Designing a minibinder for a Bet v I/major latex protein domain

The target was a Bet v I/major latex protein domain-containing protein from the Brassicaceae, the mustard family.

Target sequence: MATSGTYVTEVPLKGAAEKHYKKWKSENHIFPDAIGHHIKNVTVHEGESDSHGSIRSWNYTWDGKEEVFKEKREVDDENLTLVLRELEGHVMEQLKVFDVIYQFIPKTEDTSSCKITIIWEKRKDEYPEPSTYMKFNKSLIVDMGHHASKA

Starting minibinder, 90 residues: GMSDEELRKFIDFLLDLLEFGYDYYLDEVGDGDDPEELVNYLVDFVYEYFDDIDDEELIRFVAKELAELFDDEIDEEKVVAIIRAFLENR

The site had two parts. The target's strands contributed E10 through K14, W62, K107, T108 and T111 through S113, and its helical surface contributed K135, K138, S139, V142 and H146. All structures and outcomes described here were predicted by a model, so experiments might show different effects on binding.

The starting binder faced this site with F13, L17, F20, Y24 and D27 on helix 1, Y49 on helix 2, and F50 in the following loop. Each step was made from the best design so far, called the working design, and was compared with it. Changes always refer to binder residues.

Step 1. F13→L/E28→T/D51→A reduced predicted binding. In helix 1, the binder's F13 had rested against target P12, K107 and T111, whereas the smaller leucine reached only K107. Binder E28 had grazed target W62, K135 and S139, and threonine grazed only S139; loop position 51 had no lasting contact in either form. Binder F50 also lost target T111, while binder E48 gained packing and a hydrogen bond with target H146. The lost ring was a plausible cause, but this step could not separate the three changes, and none was kept.

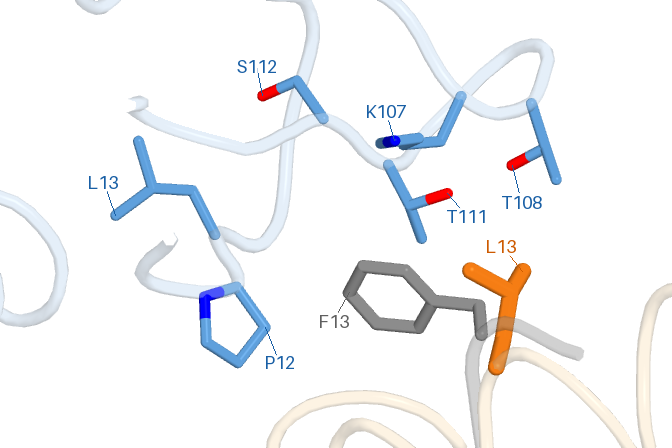
F13→L near target P12, K107 and T111, with the old side chain in gray, the new one in orange and target residues in blue. The close-ups each come from a single predicted structure, whose polar contacts are dashed; a bond that most other predictions lack is treated as absent in the text.

Step 2. With F13→E/E28→M/Y49→F, predicted affinity decreased sharply. The model could not place this variant reliably, so its contacts could not be read. Previously, binder F13 had covered target P12, K107 and T111, binder Y49 had lain along target P12, L13 and K14, and binder E28 had been peripheral. Putting a charged carboxylate where a nonpolar ring had packed may have been costly, although the blame could not be assigned to one change. The starting sequence remained the working design.

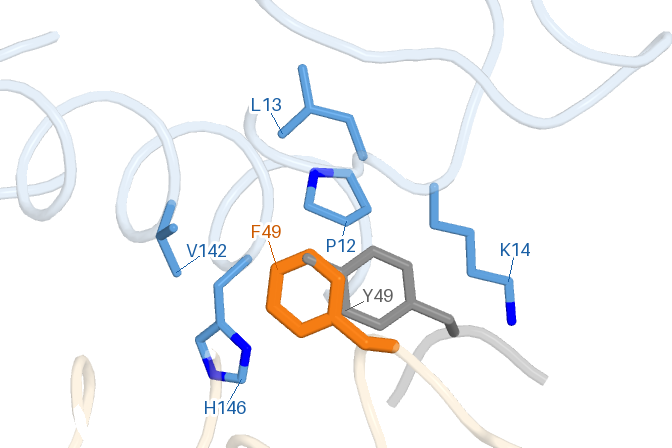
Y49→F beside target P12, L13, K14, V142 and H146.

Step 3. F10→Y left predicted binding essentially unchanged. Both rings at this helix 1 position only brushed target T108. The added hydroxyl found no steady partner on the target, as might be expected at the rim of an interface, and the change was not adopted.

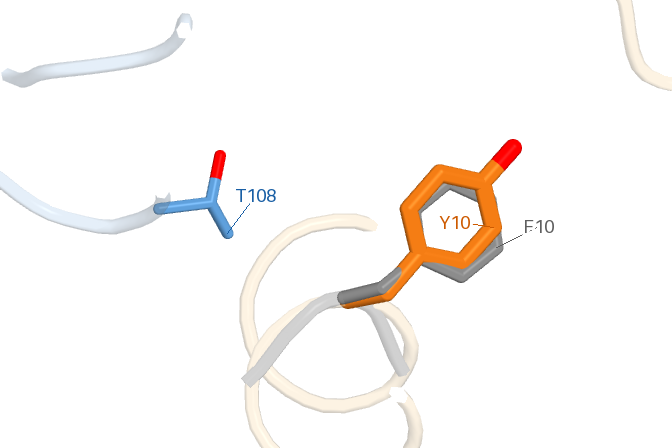
F10→Y next to target T108.

Step 4. The variant F13→R/Y47→L/I74→V was predicted to bind much more weakly. Its position on the target was too uncertain to give new contacts. Binder Y47 in helix 2 and I74 in a loop had made no steady contact with the target, so F13 was the only interface residue replaced. A flexible, positive arginine probably suited the surface beside target P12 and K107 poorly, though the other changes could have disturbed the binder's fold. All three were discarded.

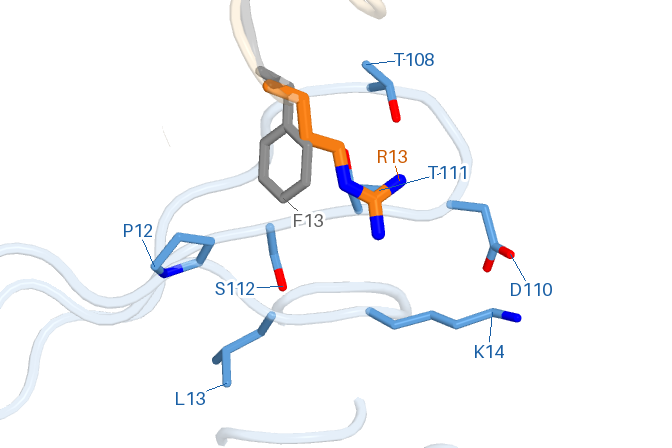
F13→R, laid onto the earlier design's pose, near target P12, L13, K14, T111 and S112.

Step 5. F13→L on its own was expected to hurt binding. As in step 1, the leucine kept target K107 but gave up P12 and T111, and the contacts that binder E48 gained with target H146 did not make up the difference. This isolated the effect of position 13. Being hydrophobic was apparently not enough there, since a branched side chain could not span the patch that the broad ring covered. Phenylalanine stayed.

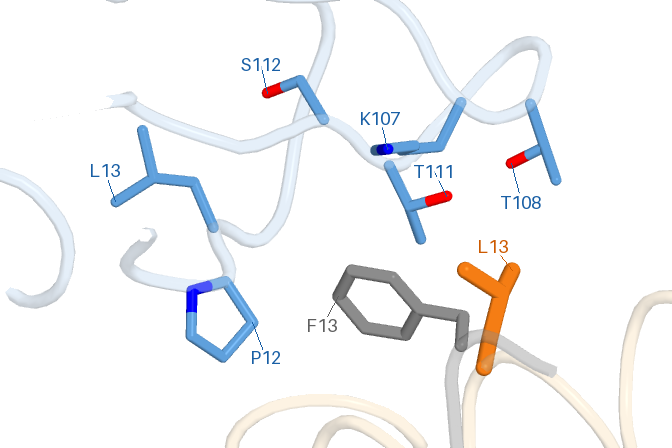
F13→L among target P12, K107, T108 and T111.

Step 6. Predicted affinity increased with Y49→F. The binder's tyrosine in helix 2 had packed along target P12, L13 and K14 and formed a hydrogen bond to the backbone of P12. Phenylalanine lost that bond, kept all the packing and showed a hydrogen bond from its own backbone to target K14. A buried hydroxyl has to shed water, and its bond to the target may not have repaid that cost. The change joined the working design, and its success alone suggested that the other changes had caused the loss in step 2.

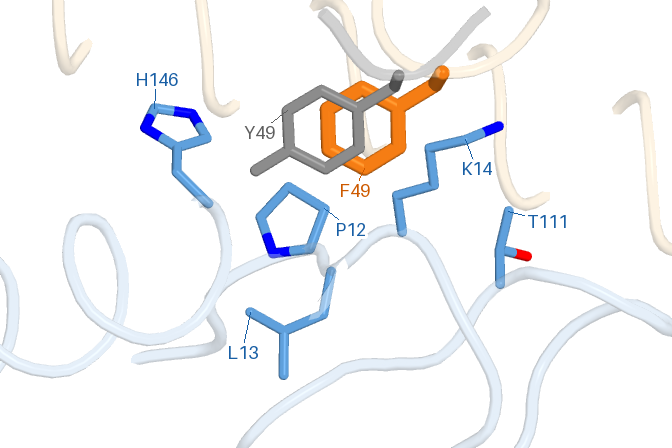
Y49→F alongside target P12, L13 and K14.

Step 7. F13→Y/F49→Y/A81→E lowered predicted affinity. Binder Y13 retained the packing against target P12, K107 and T111 and added hydrogen bonds to the backbone of target L13 and S112. Binder Y49 kept its contacts and regained the bond to target P12, while position 81 in helix 4 stayed clear of the target. The extra hydrogen bonds therefore did not ensure a better outcome. Undoing step 6 could have accounted for the decline, leaving the merit of Y13 itself unresolved. The variant was set aside.

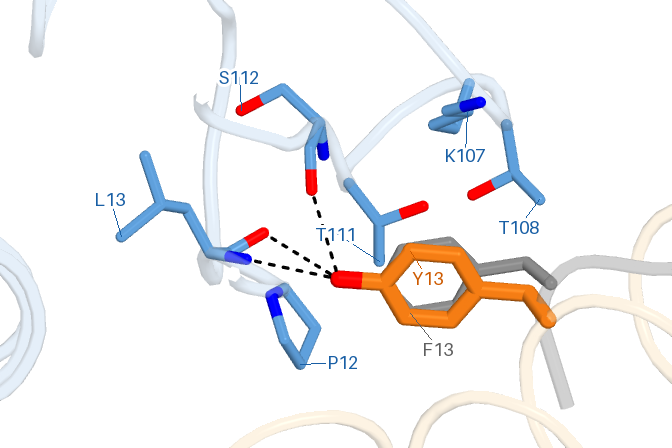
F13→Y with target P12, L13, K107, T111 and S112.

Step 8. The binder carrying F10→L/D16→L/F70→L was predicted to bind more tightly. In helix 1, binder D16 had made no stable contact, but leucine there packed against target E10 and P12. This swap removed a negative charge near a target glutamate and added nonpolar surface beside the proline, making it the likeliest contributor, though it was not tested alone. Binder position 10 still only skimmed target T108, and position 70 in helix 3 remained off the interface. The backbone of binder E48 also gained a hydrogen bond to target K14. All three changes were carried forward.

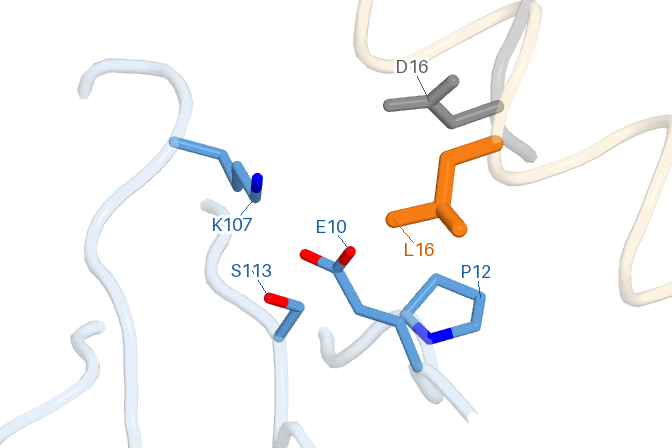
D16→L near target E10, P12, K107 and S113.

Step 9. Predicted binding was reduced by F13→P. The binder's proline touched target K107 and T108 but no longer reached P12 or T111. Its small ring offered much less surface than phenylalanine, and because proline lacks a backbone NH, it may also have strained helix 1. The working design kept F13.

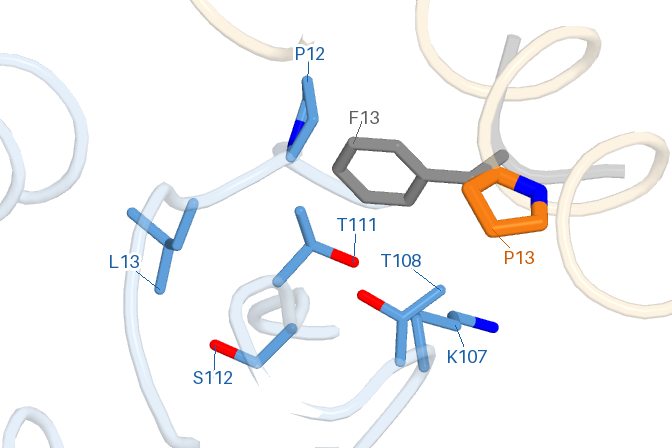
F13→P near target P12, K107, T108 and T111.

Step 10. F20→D/Y24→F/F50→M was expected to hurt binding. Binder F20 had bridged the two parts of the site, touching target V11 and P12 on the strand and V142 on the helix; aspartate retained only P12. Binder Y24 had by now only light contact with target V142, and phenylalanine had none that persisted. In the loop, binder F50 had leaned on target T111, whereas methionine merely grazed T108 and T111. A short, charged side chain seemed a poor match for the two valines, but packing thinned at all three positions, so the cause may have been shared. None of these changes was retained.

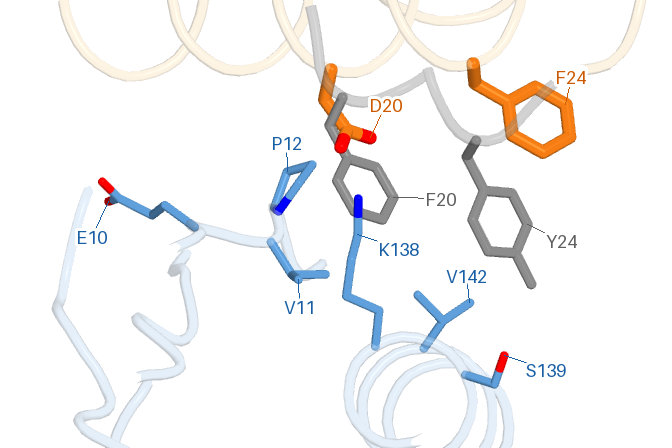
F20→D and Y24→F facing target V11, P12, K138, S139 and V142.

Step 11. F49→N caused a large decrease in predicted affinity. The binder's ring had stretched along target P12, L13 and K14, while the short, polar asparagine made only a glancing contact with K14. Together with step 6, this suggested that the position needed a large, nonpolar face. Tyrosine supplied one at some cost, and asparagine supplied almost none. F49 stayed.

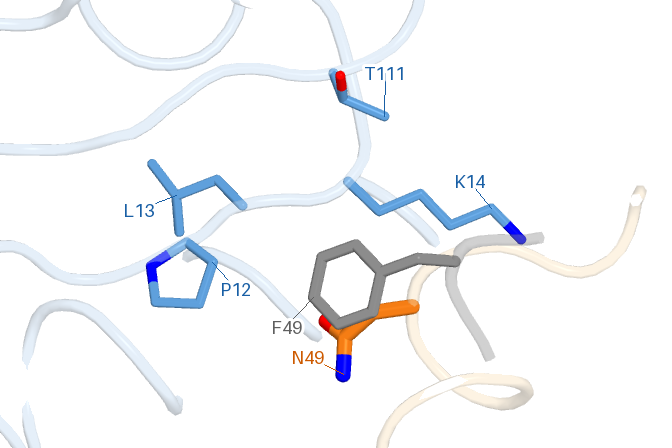
F49→N beside target P12, L13, K14 and T111.

Step 12. After L16→D/F49→Y/D52→F, predicted binding was greatly reduced. Returning binder position 16 to aspartate removed its packing on target E10 and P12. Binder Y49 preserved the ring contacts and again bonded to the backbone of target P12, and binder E48 gained a hydrogen bond to target H146. Loop position 52 did not engage the target with either side chain. The result agreed with steps 6 and 8 but did not isolate the effect of L16, and the working design stood.

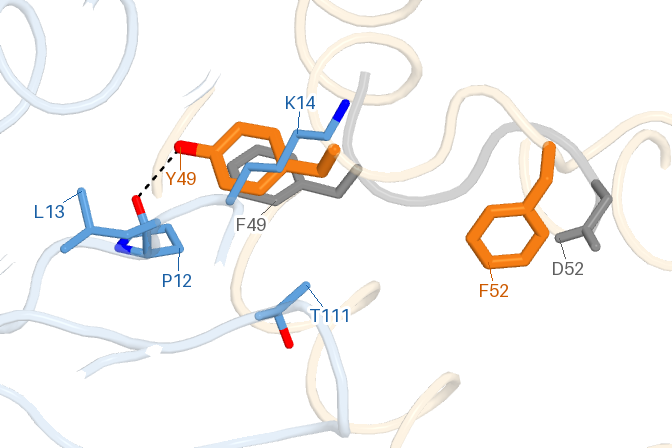
F49→Y and D52→F, shown with target P12, L13, K14 and T111.

Step 13. L66→I was expected to help binding. Neither leucine nor isoleucine at this helix 3 position made steady contact with the target, so the contacts did not explain the gain. Shifting the branch point of the side chain might have adjusted packing within the binder, but that was conjecture. The change entered the working design.

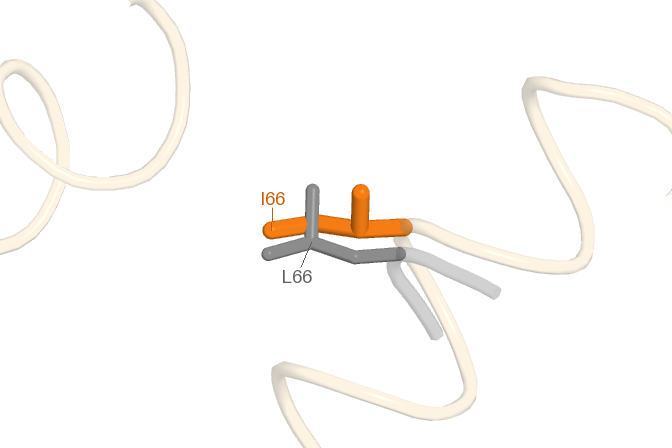
L66→I, with no target residue close enough to be drawn.

Step 14. With F13→N, the binder was predicted to bind far more weakly. Asparagine made a hydrogen bond to target T111 but lost the ring's packing against P12, K107 and T111. One polar bond was apparently a poor exchange for that broad contact, and the change was rejected.

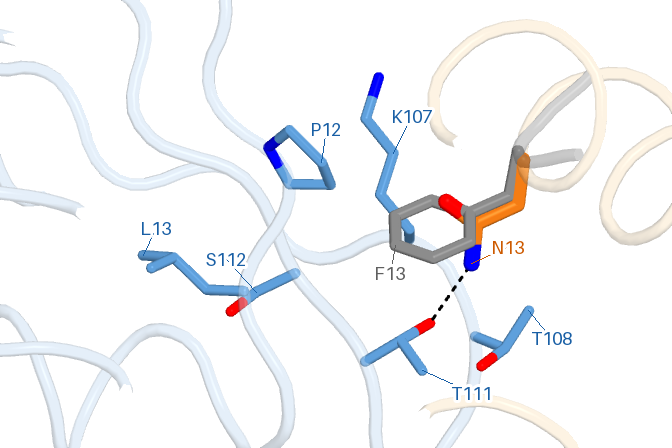
F13→N near target P12, K107, T111 and S112.

Step 15. F13→L, made in the current working design, sharply decreased predicted affinity. This time the binder's leucine held target T111 and lost P12 and K107, and binder F50 lost its own contact with T111. Leucine had thus reached only one of the ring's three partners each time it was modelled, which supported the idea that it was too small for the patch. It was not kept.

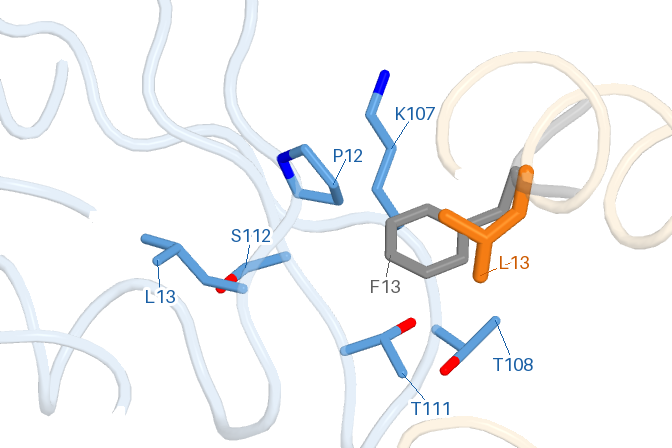
F13→L with target P12, L13, K107 and T111.

Step 16. E28→G made no appreciable difference to predicted binding. The binder's glutamate in helix 1 had only brushed target W62, K135 and S139, and glycine lost even those contacts. The side chain seemed to contribute little despite lying near a target lysine. E28 was left in place.

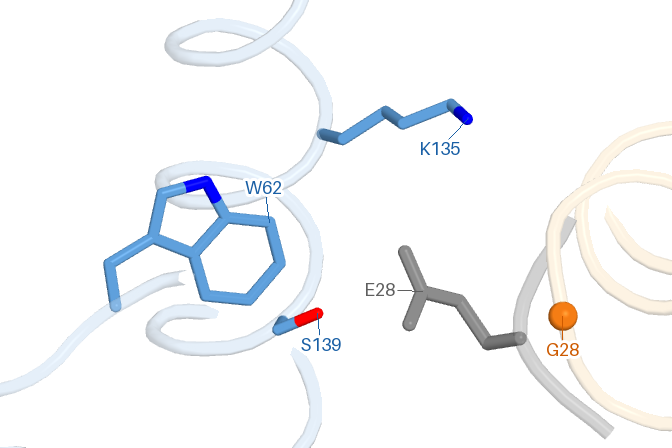
E28→G near target W62, K135 and S139.

The best design overall was the one reached in step 13, carrying F10→L/D16→L/Y49→F/L66→I/F70→L. Its predicted binding was greatly improved over the start, and its interface was modelled with confidence.

Final sequence: GMSDEELRKLIDFLLLLLEFGYDYYLDEVGDGDDPEELVNYLVDFVYEFFDDIDDEELIRFVAKEIAELLDDEIDEEKVVAIIRAFLENR

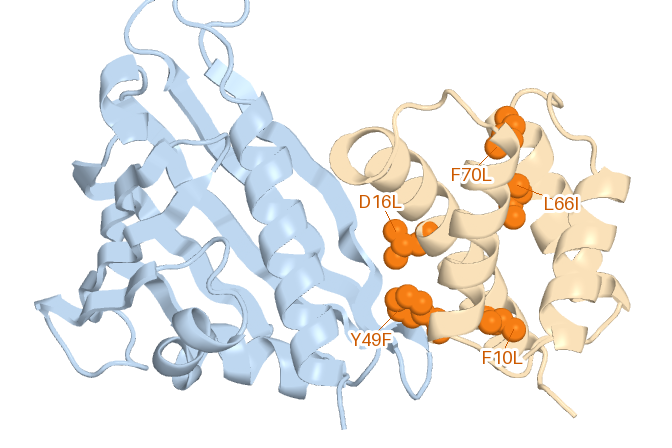
The whole final complex, with the target in pale blue, the binder in pale orange and the side chains that differ from the start as orange spheres.

The predictions favored a binder that surrounded target P12 with nonpolar side chains, supplied by F13, L16, L17, F20, F45 and F49. Single changes gave the firmest evidence for two phenylalanines: binder F13, spanning target P12, K107 and T111, and binder F49, lying along target P12, L13 and K14. Combined changes supported, less directly, a leucine at binder position 16 near target E10 and aromatic rings at positions 20 and 50, against the target's valines and T111 respectively. Binder Y24 on target V142, the salt bridge from binder D27 to target K138, and the backbone hydrogen bond from binder E48 to target K14 completed the interface, though their separate value was not established. Binder positions 10 and 28 tolerated the single changes tried, and isoleucine was preferred at 66, away from the target.

The predictions argued against leucine, proline or asparagine at binder position 13 and against tyrosine or asparagine at 49. With less certainty, they also disfavored charged side chains at 13, 16 and 20. At this site, they favored keeping broad nonpolar packing over trading it for an extra hydrogen bond.